Variants of a helical minibinder against a Lachnospiraceae acylphosphatase

The site on this Lachnospiraceae acylphosphatase posed a mixed chemical problem. Tyrosine rings, which offer broad surfaces for nonpolar contact, lay among arginines and glycine-containing loop backbone, which need water or polar partners. A 68-residue minibinder had to accommodate both kinds of surface with two helices. All structures and binding effects described here were computed rather than measured, and experiments might show otherwise.

Target sequence: MANRKLIRQHMKITGRVQGVGFRYRARYAASNLGVTGWVKNEWDGSVALEAQGTIDQIDQMLKLINQSPYIQITWIDRKEVEISTCDTDFHIR

Starting binder sequence: STEDRERRRAERDEDRRFYEPFTRHLRRRLRGAGSQRARDAIRAEIRIHLEVLRMLDAEEARDEAAAQ

This is the structural model for those sequences.
Amino acid sequence: MANRKLIRQHMKITGRVQGVGFRYRARYAASNLGVTGWVKNEWDGSVALEAQGTIDQIDQMLKLINQSPYIQITWIDRKEVEISTCDTDFHIR
Amino acid sequence: STEDRERRRAERDEDRRFYEPFTRHLRRRLRGAGSQRARDAIRAEIRIHLEVLRMLDAEEARDEAAAQ
Repeated sequence: MANRKLIRQHMKITGRVQGVGFRYRARYAASNLGVTGWVKNEWDGSVALEAQGTIDQIDQMLKLINQSPYIQITWIDRKEVEISTCDTDFHIR
Repeated sequence: STEDRERRRAERDEDRRFYEPFTRHLRRRLRGAGSQRARDAIRAEIRIHLEVLRMLDAEEARDEAAAQ
């Protein structure tokens, strides 16, 4: 089944996710996969990740992030959000 | 803003303190790995770490140029 549909997801990611290289690993993964959006450390120790691409691209991005032995994701709250037609890169906030 | 630039610098310094010594650890493990699959996995992780360090350097250079 083809998964060429463009979607955008906002994710709140909890666990051992700050101070362990999450944001830059996310940027690396996004650049390799063609995912656009942003990643940001939150004040409560979580990471906010907003990703636009196909569902396969976003899932592969999460898989590449999770390959780190030092990142420990305990929970991901994911929701669909409105896509951006002008989104061109993936940046760290 | 100056506050945003300083915050990003502090965050970059924290990430650099994580990635720099860990790259050395991975190179040491590569020398001791016995199987080709183990060596390939370690090489891939080193490649990721080196690219992250390049991104950190590029961001630092952009922020320094903008401050001038």

In the starting model, binder helix 1 lay against target Val20, Gly21, Arg23, Tyr24 and Tyr70, while helix 2 met target Tyr24, Arg25, Arg27 and Tyr28. Each design was made from, and compared with, the best one so far, called the incumbent.

1. Here F22S raised predicted binding greatly. In helix 1, both the phenylalanine and the serine rested against target Tyr70. With serine, binder Leu26 also reached Tyr70, binder Glu14 formed a salt bridge with target Arg23, and binder Tyr19 hydrogen-bonded to the backbone of target Arg25. The bulky ring may have kept the helix from settling onto the target. This design became the incumbent.

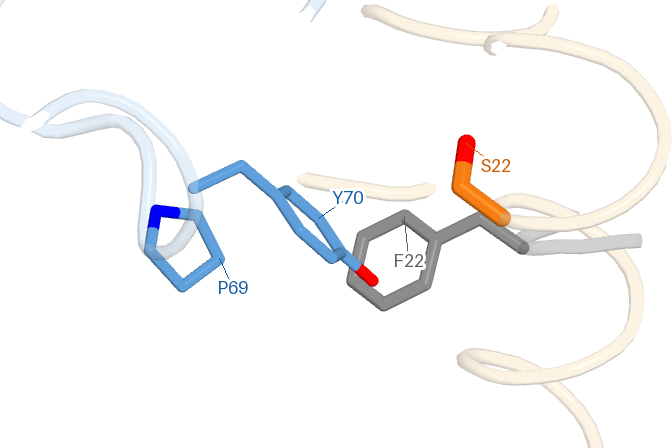
F22S is shown with target Pro69 and Tyr70, with the old side chain in gray, the new one in orange and target residues in blue. In every panel, a dashed line is a polar contact in that particular model; some don't hold up in repeat predictions, and the text doesn't count them.

2. When E11Y/E45R/I48L was introduced into the incumbent, predicted binding declined sharply. Binder Glu11 had only grazed the target, whereas in helix 2 Glu45 had paired with target Arg25, and Ile48 had lain against target Arg25 and Tyr28. The variant could not be placed reliably. Repulsion between the new arginine and Arg25 was a plausible cause, but no mutation was isolated, and none was kept.

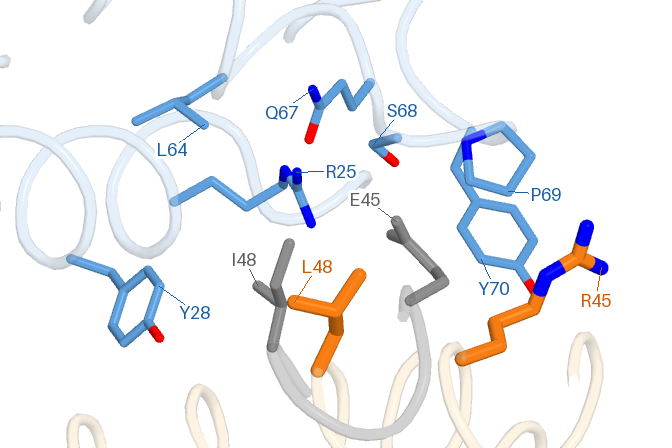
E45R and I48L are shown with target residues including Arg25, Tyr28 and Pro69.

3. D15A seemed to enhance modelled affinity. The alanine, in helix 1, kept the aspartate's contact with target Tyr24 but gave up its salt bridge with target Arg23. Binder Val52 and Glu59 also lost their packing against Tyr24, so the contacts alone did not explain the gain. A methyl group may have suited the neighboring ring better than a carboxylate, which is costly to strip of water. The mutation was carried forward with F22S.

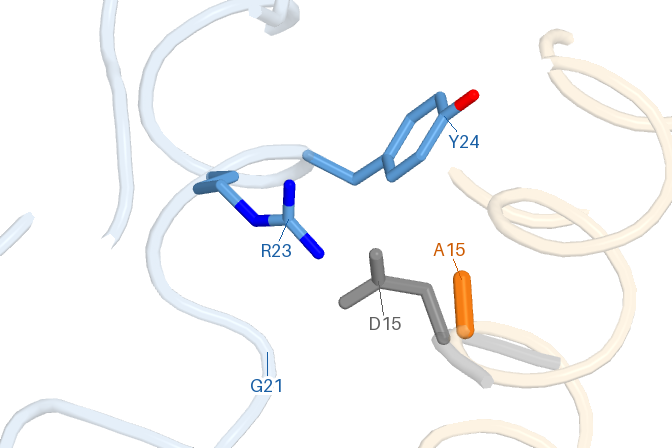
D15A is shown with target Gly21, Arg23 and Tyr24.

4. The V52W variant's affinity was predicted to sink far below the incumbent's. Binder Val52 had sat against target Tyr28, in the middle of the binding face of helix 2, and with tryptophan no dependable complex emerged. The indole was probably too large for the space between helix and target. Valine was retained.

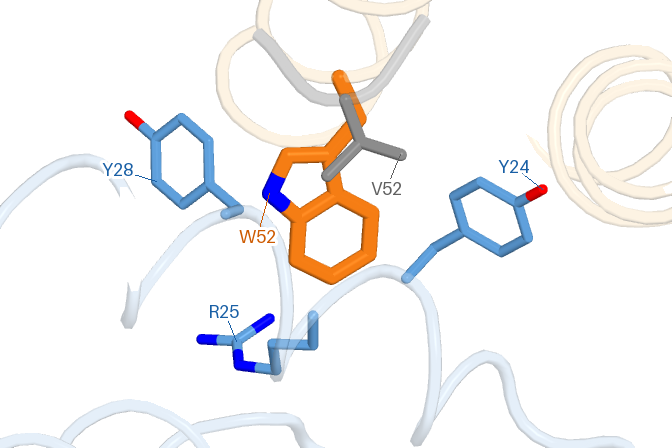
V52W is shown with target Tyr24, Arg25 and Tyr28.

5. Taken on its own, E51A appeared roughly binding-neutral in the model. Glutamate and alanine at this helix 2 position both touched target Tyr28, suggesting that the contact had little need of the carboxylate. The incumbent was unchanged.

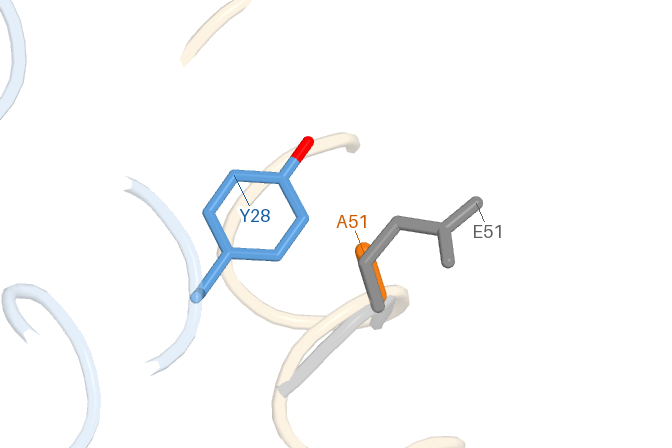
E51A is shown with target Tyr28.

6. Against the target, the D4E/R29H/R54A variant was predicted to perform on par with the incumbent. Binder positions 4 and 54 made no lasting target contact before or after, and position 29 lost only a glancing contact with target Pro69. Binder Glu51 gained a hydrogen bond to target Tyr28, without evident net benefit. These peripheral mutations were not carried forward.

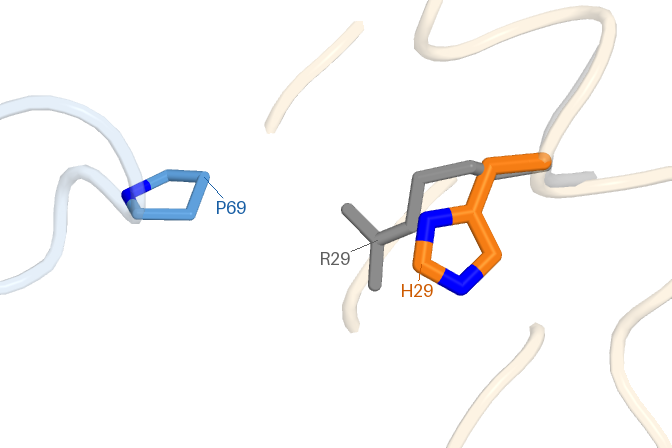
R29H is shown with target Pro69.

7. Here A10M kept computed binding about steady. Neither alanine nor methionine at this helix 1 position engaged the target consistently, so the added nonpolar surface presumably had nothing to cover. Alanine was retained.

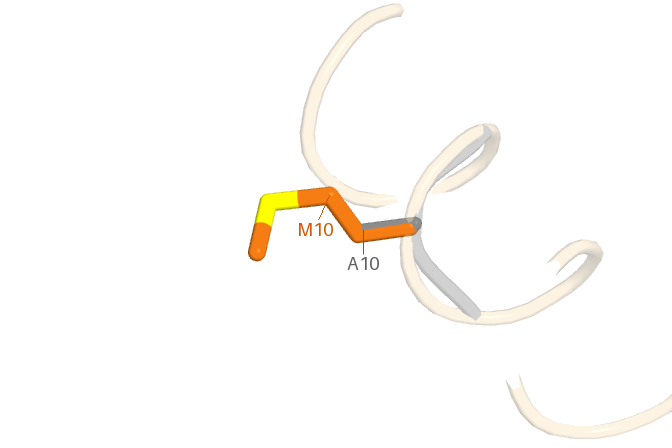
A10M is shown with no target residue near enough to be drawn.

8. When Y19Q/H25I/E59I was introduced, predicted binding declined steeply. In helix 1, Tyr19 had hydrogen-bonded to the backbone of target Gly21 and Arg25, and His25 to target Tyr70. In helix 2, Glu59 had made a hydrogen bond to target Tyr24 and a salt bridge with target Arg27. The variant's position on the target was uncertain. Isoleucine side chains cannot form such bonds and glutamine lacks tyrosine's reach, so any of the three could have contributed. The incumbent stood.

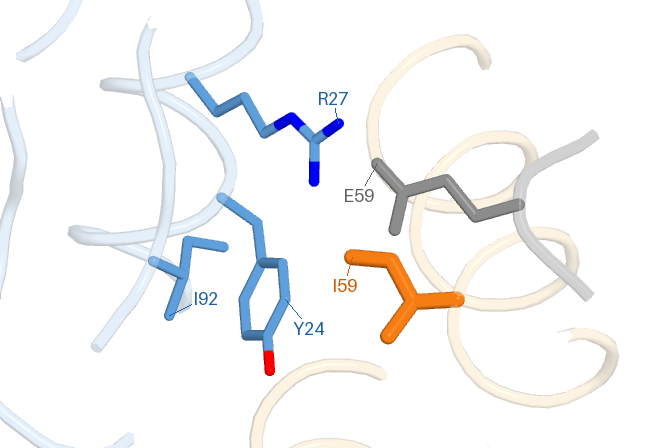
E59I is shown with target Tyr24, Arg27 and Ile92.

9. The F18E/E45W/V52I variant's expected affinity fell far below the incumbent's, and the binder sat differently on the target. Binder Phe18 had covered target Val20, Gly21 and Tyr70, whereas the glutamate found no stable partner. Binder Trp45 only brushed target Arg16 and Gly19, in place of the salt bridge with target Arg25, and position 52 moved from target Tyr28 to Gly21 and Tyr24. A charge probably suited the Phe18 patch poorly, although the three effects could not be separated. None of the mutations was kept.

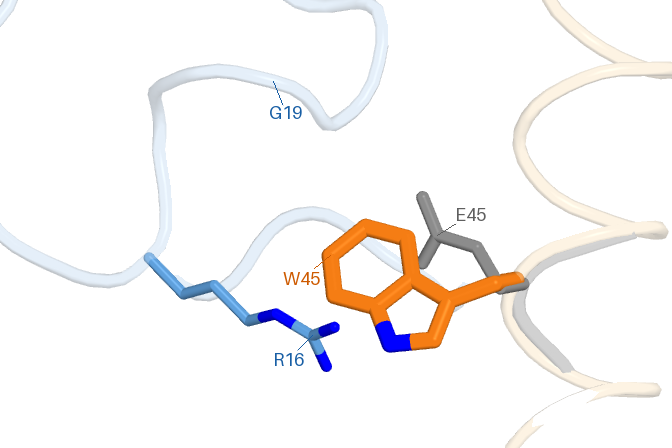
E45W is shown with target Arg16 and Gly19, with the old binder superimposed on the new pose.

10. By itself, M55L appeared to make little difference to predicted binding. The helix 2 methionine had spanned target Tyr24, Arg27 and Tyr28. The shorter leucine kept the first two contacts, and binder Val52 regained Tyr24, which may have offset the loss of Tyr28. Methionine stayed.

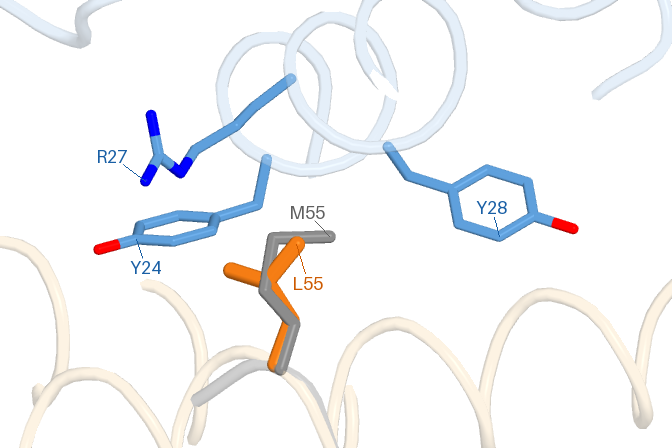
M55L is shown with target Tyr24, Arg27 and Tyr28.

11. The R12Y/A15R/Y19L variant performed far worse than the incumbent in the predictions. Binder Arg12 had skimmed target Tyr24, Ala15 had rested against that ring, and Tyr19 had bonded to the target backbone. None of their replacements held a contact, and binder Met55 lost target Tyr28. This stretch of helix 1 seemed to have disengaged, perhaps through crowding at position 15, loss of the hydroxyl at position 19, or both. The design was set aside.

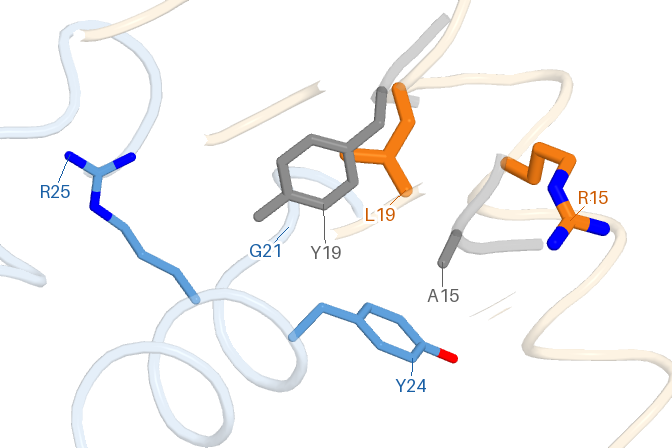
Y19L and A15R are shown with target Gly21, Tyr24 and Arg25.

12. Here H49W lowered predicted binding substantially. The helix 2 histidine had touched target Tyr70, and the tryptophan touched both Pro69 and Tyr70. However, binder Ser22 lost its backbone hydrogen bond and its packing with Tyr70. The larger ring apparently gained its own contact at the expense of the fit between that loop and helix 1. Histidine was retained.

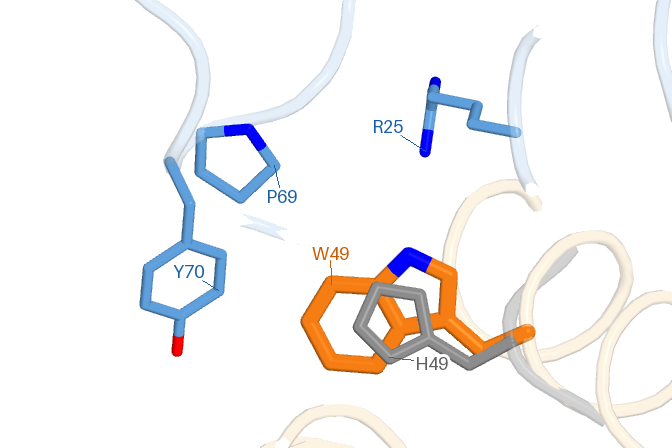
H49W is shown with target Arg25, Pro69 and Tyr70.

13. When F18S/H25F/M55Y was introduced, modelled binding declined markedly. Binder Ser18 hydrogen-bonded to the backbone of target Gly19 and still met Val20, but no longer covered Gly21 or Tyr70. Binder Phe25 made only faint contact with Tyr70, where histidine had formed a hydrogen bond, and binder Tyr55 kept target Tyr24 and Arg27 but not Tyr28. Although binder Val52 gained Tyr24, binder Ser22, Leu26 and His49 all lost interactions with Tyr70. The loosened hold on that ring was a likely cause, not assignable to any one mutation. The incumbent stood.

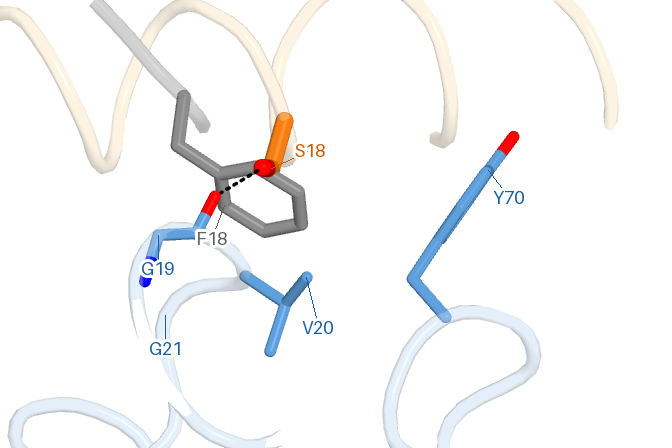
F18S is shown with target Gly19, Val20, Gly21 and Tyr70.

14. The E45N variant's predicted affinity stayed about level with the incumbent's. Asparagine replaced the salt bridge to target Arg25 with a hydrogen bond, added another to the backbone of target Gln67, and remained against target Pro69. Binder Val52 also picked up target Tyr24. A neutral polar group thus seemed sufficient at position 45, but the mutation was not adopted.

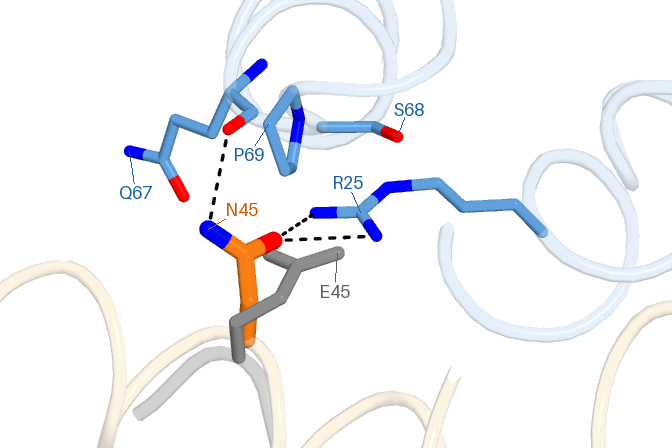
E45N is shown with target Arg25, Gln67, Ser68 and Pro69.

15. A15R seemed to diminish computed affinity severely. Binder Ala15 had fitted against target Tyr24, and with arginine the model found no convincing arrangement of the complex. A long cationic side chain probably crowded that ring or was repelled by nearby target arginines. This mutation alone could therefore have accounted for the loss in design 11, though its companions there were not thereby shown to be harmless. Alanine stayed.

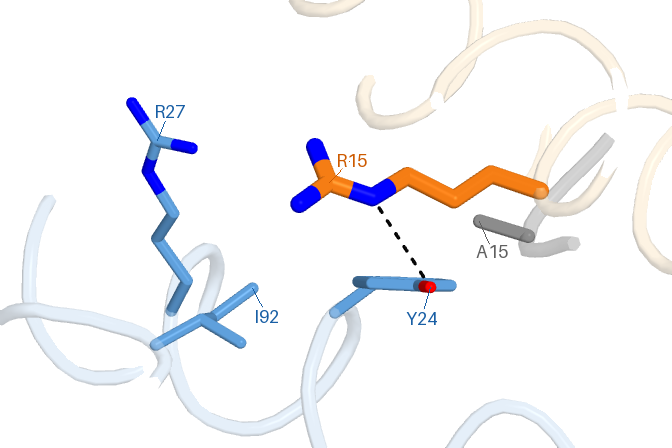
A15R is shown with target Tyr24, Arg27 and Ile92.

16. Against the target, the E11D/E45Q/L56V variant was predicted to perform better than the incumbent. Where binder Glu11 had made only marginal contacts, the shorter aspartate formed a salt bridge with target Arg23 and lay against target Ile92. Binder Gln45 exchanged the salt bridge with target Arg25 for a hydrogen bond and stayed against Pro69. Binder Val56 preserved leucine's contact with target Tyr24, which binder Val52 now joined. The new charge pair was a plausible contributor, but the gain could be credited only to the set. All three mutations were kept.

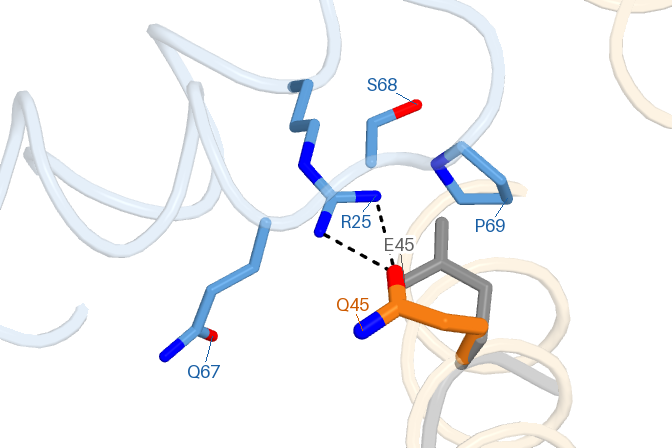
E45Q is shown with target Arg25, Gln67, Ser68 and Pro69.

Design 16 was the best overall, carrying E11D/D15A/F22S/E45Q/L56V relative to the start. It was predicted to bind far better than the starting design, and its interface was modelled with confidence.

Final binder sequence: STEDRERRRADRDEARRFYEPSTRHLRRRLRGAGSQRARDAIRAQIRIHLEVLRMVDAEEARDEAAAQ

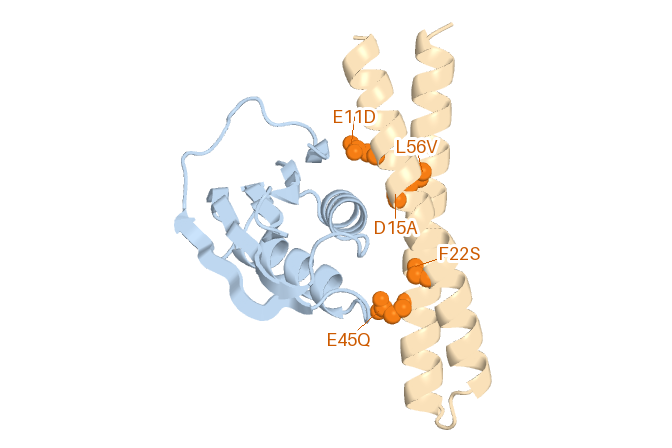
The whole final complex is shown with the target in pale blue, the binder in pale orange and the side chains that differ from the start as orange spheres.

On helix 1, the predictions favored small side chains facing the target's tyrosines: serine at position 22 against Tyr70, and alanine at position 15 against Tyr24. Binder Phe18, His25 and Leu26, with His49 from helix 2, completed the enclosure of Tyr70, while binder Tyr19 hydrogen-bonded to the backbone of target Gly21. The case for an aromatic ring at 18 and hydrogen-bonding rings at 19 and 25 rested on contacts and combined mutations. On helix 2, the favored designs presented moderately sized nonpolar side chains at 48, 52, 55 and 56 to the target helix bearing Tyr24 and Tyr28.

The target's arginines were best met by acidic or neutral polar partners: binder Asp11 and Glu14 for Arg23, Glu59 for Arg27, and an acid or amide at position 45 for Arg25. The changes tried at binder positions 4, 10, 29, 51 and 54 mattered little. The predictions disfavored phenylalanine at 22, arginine at 15, tryptophan at 49 or 52, and combinations that removed binder Phe18 or Tyr19 or set an arginine opposite target Arg25.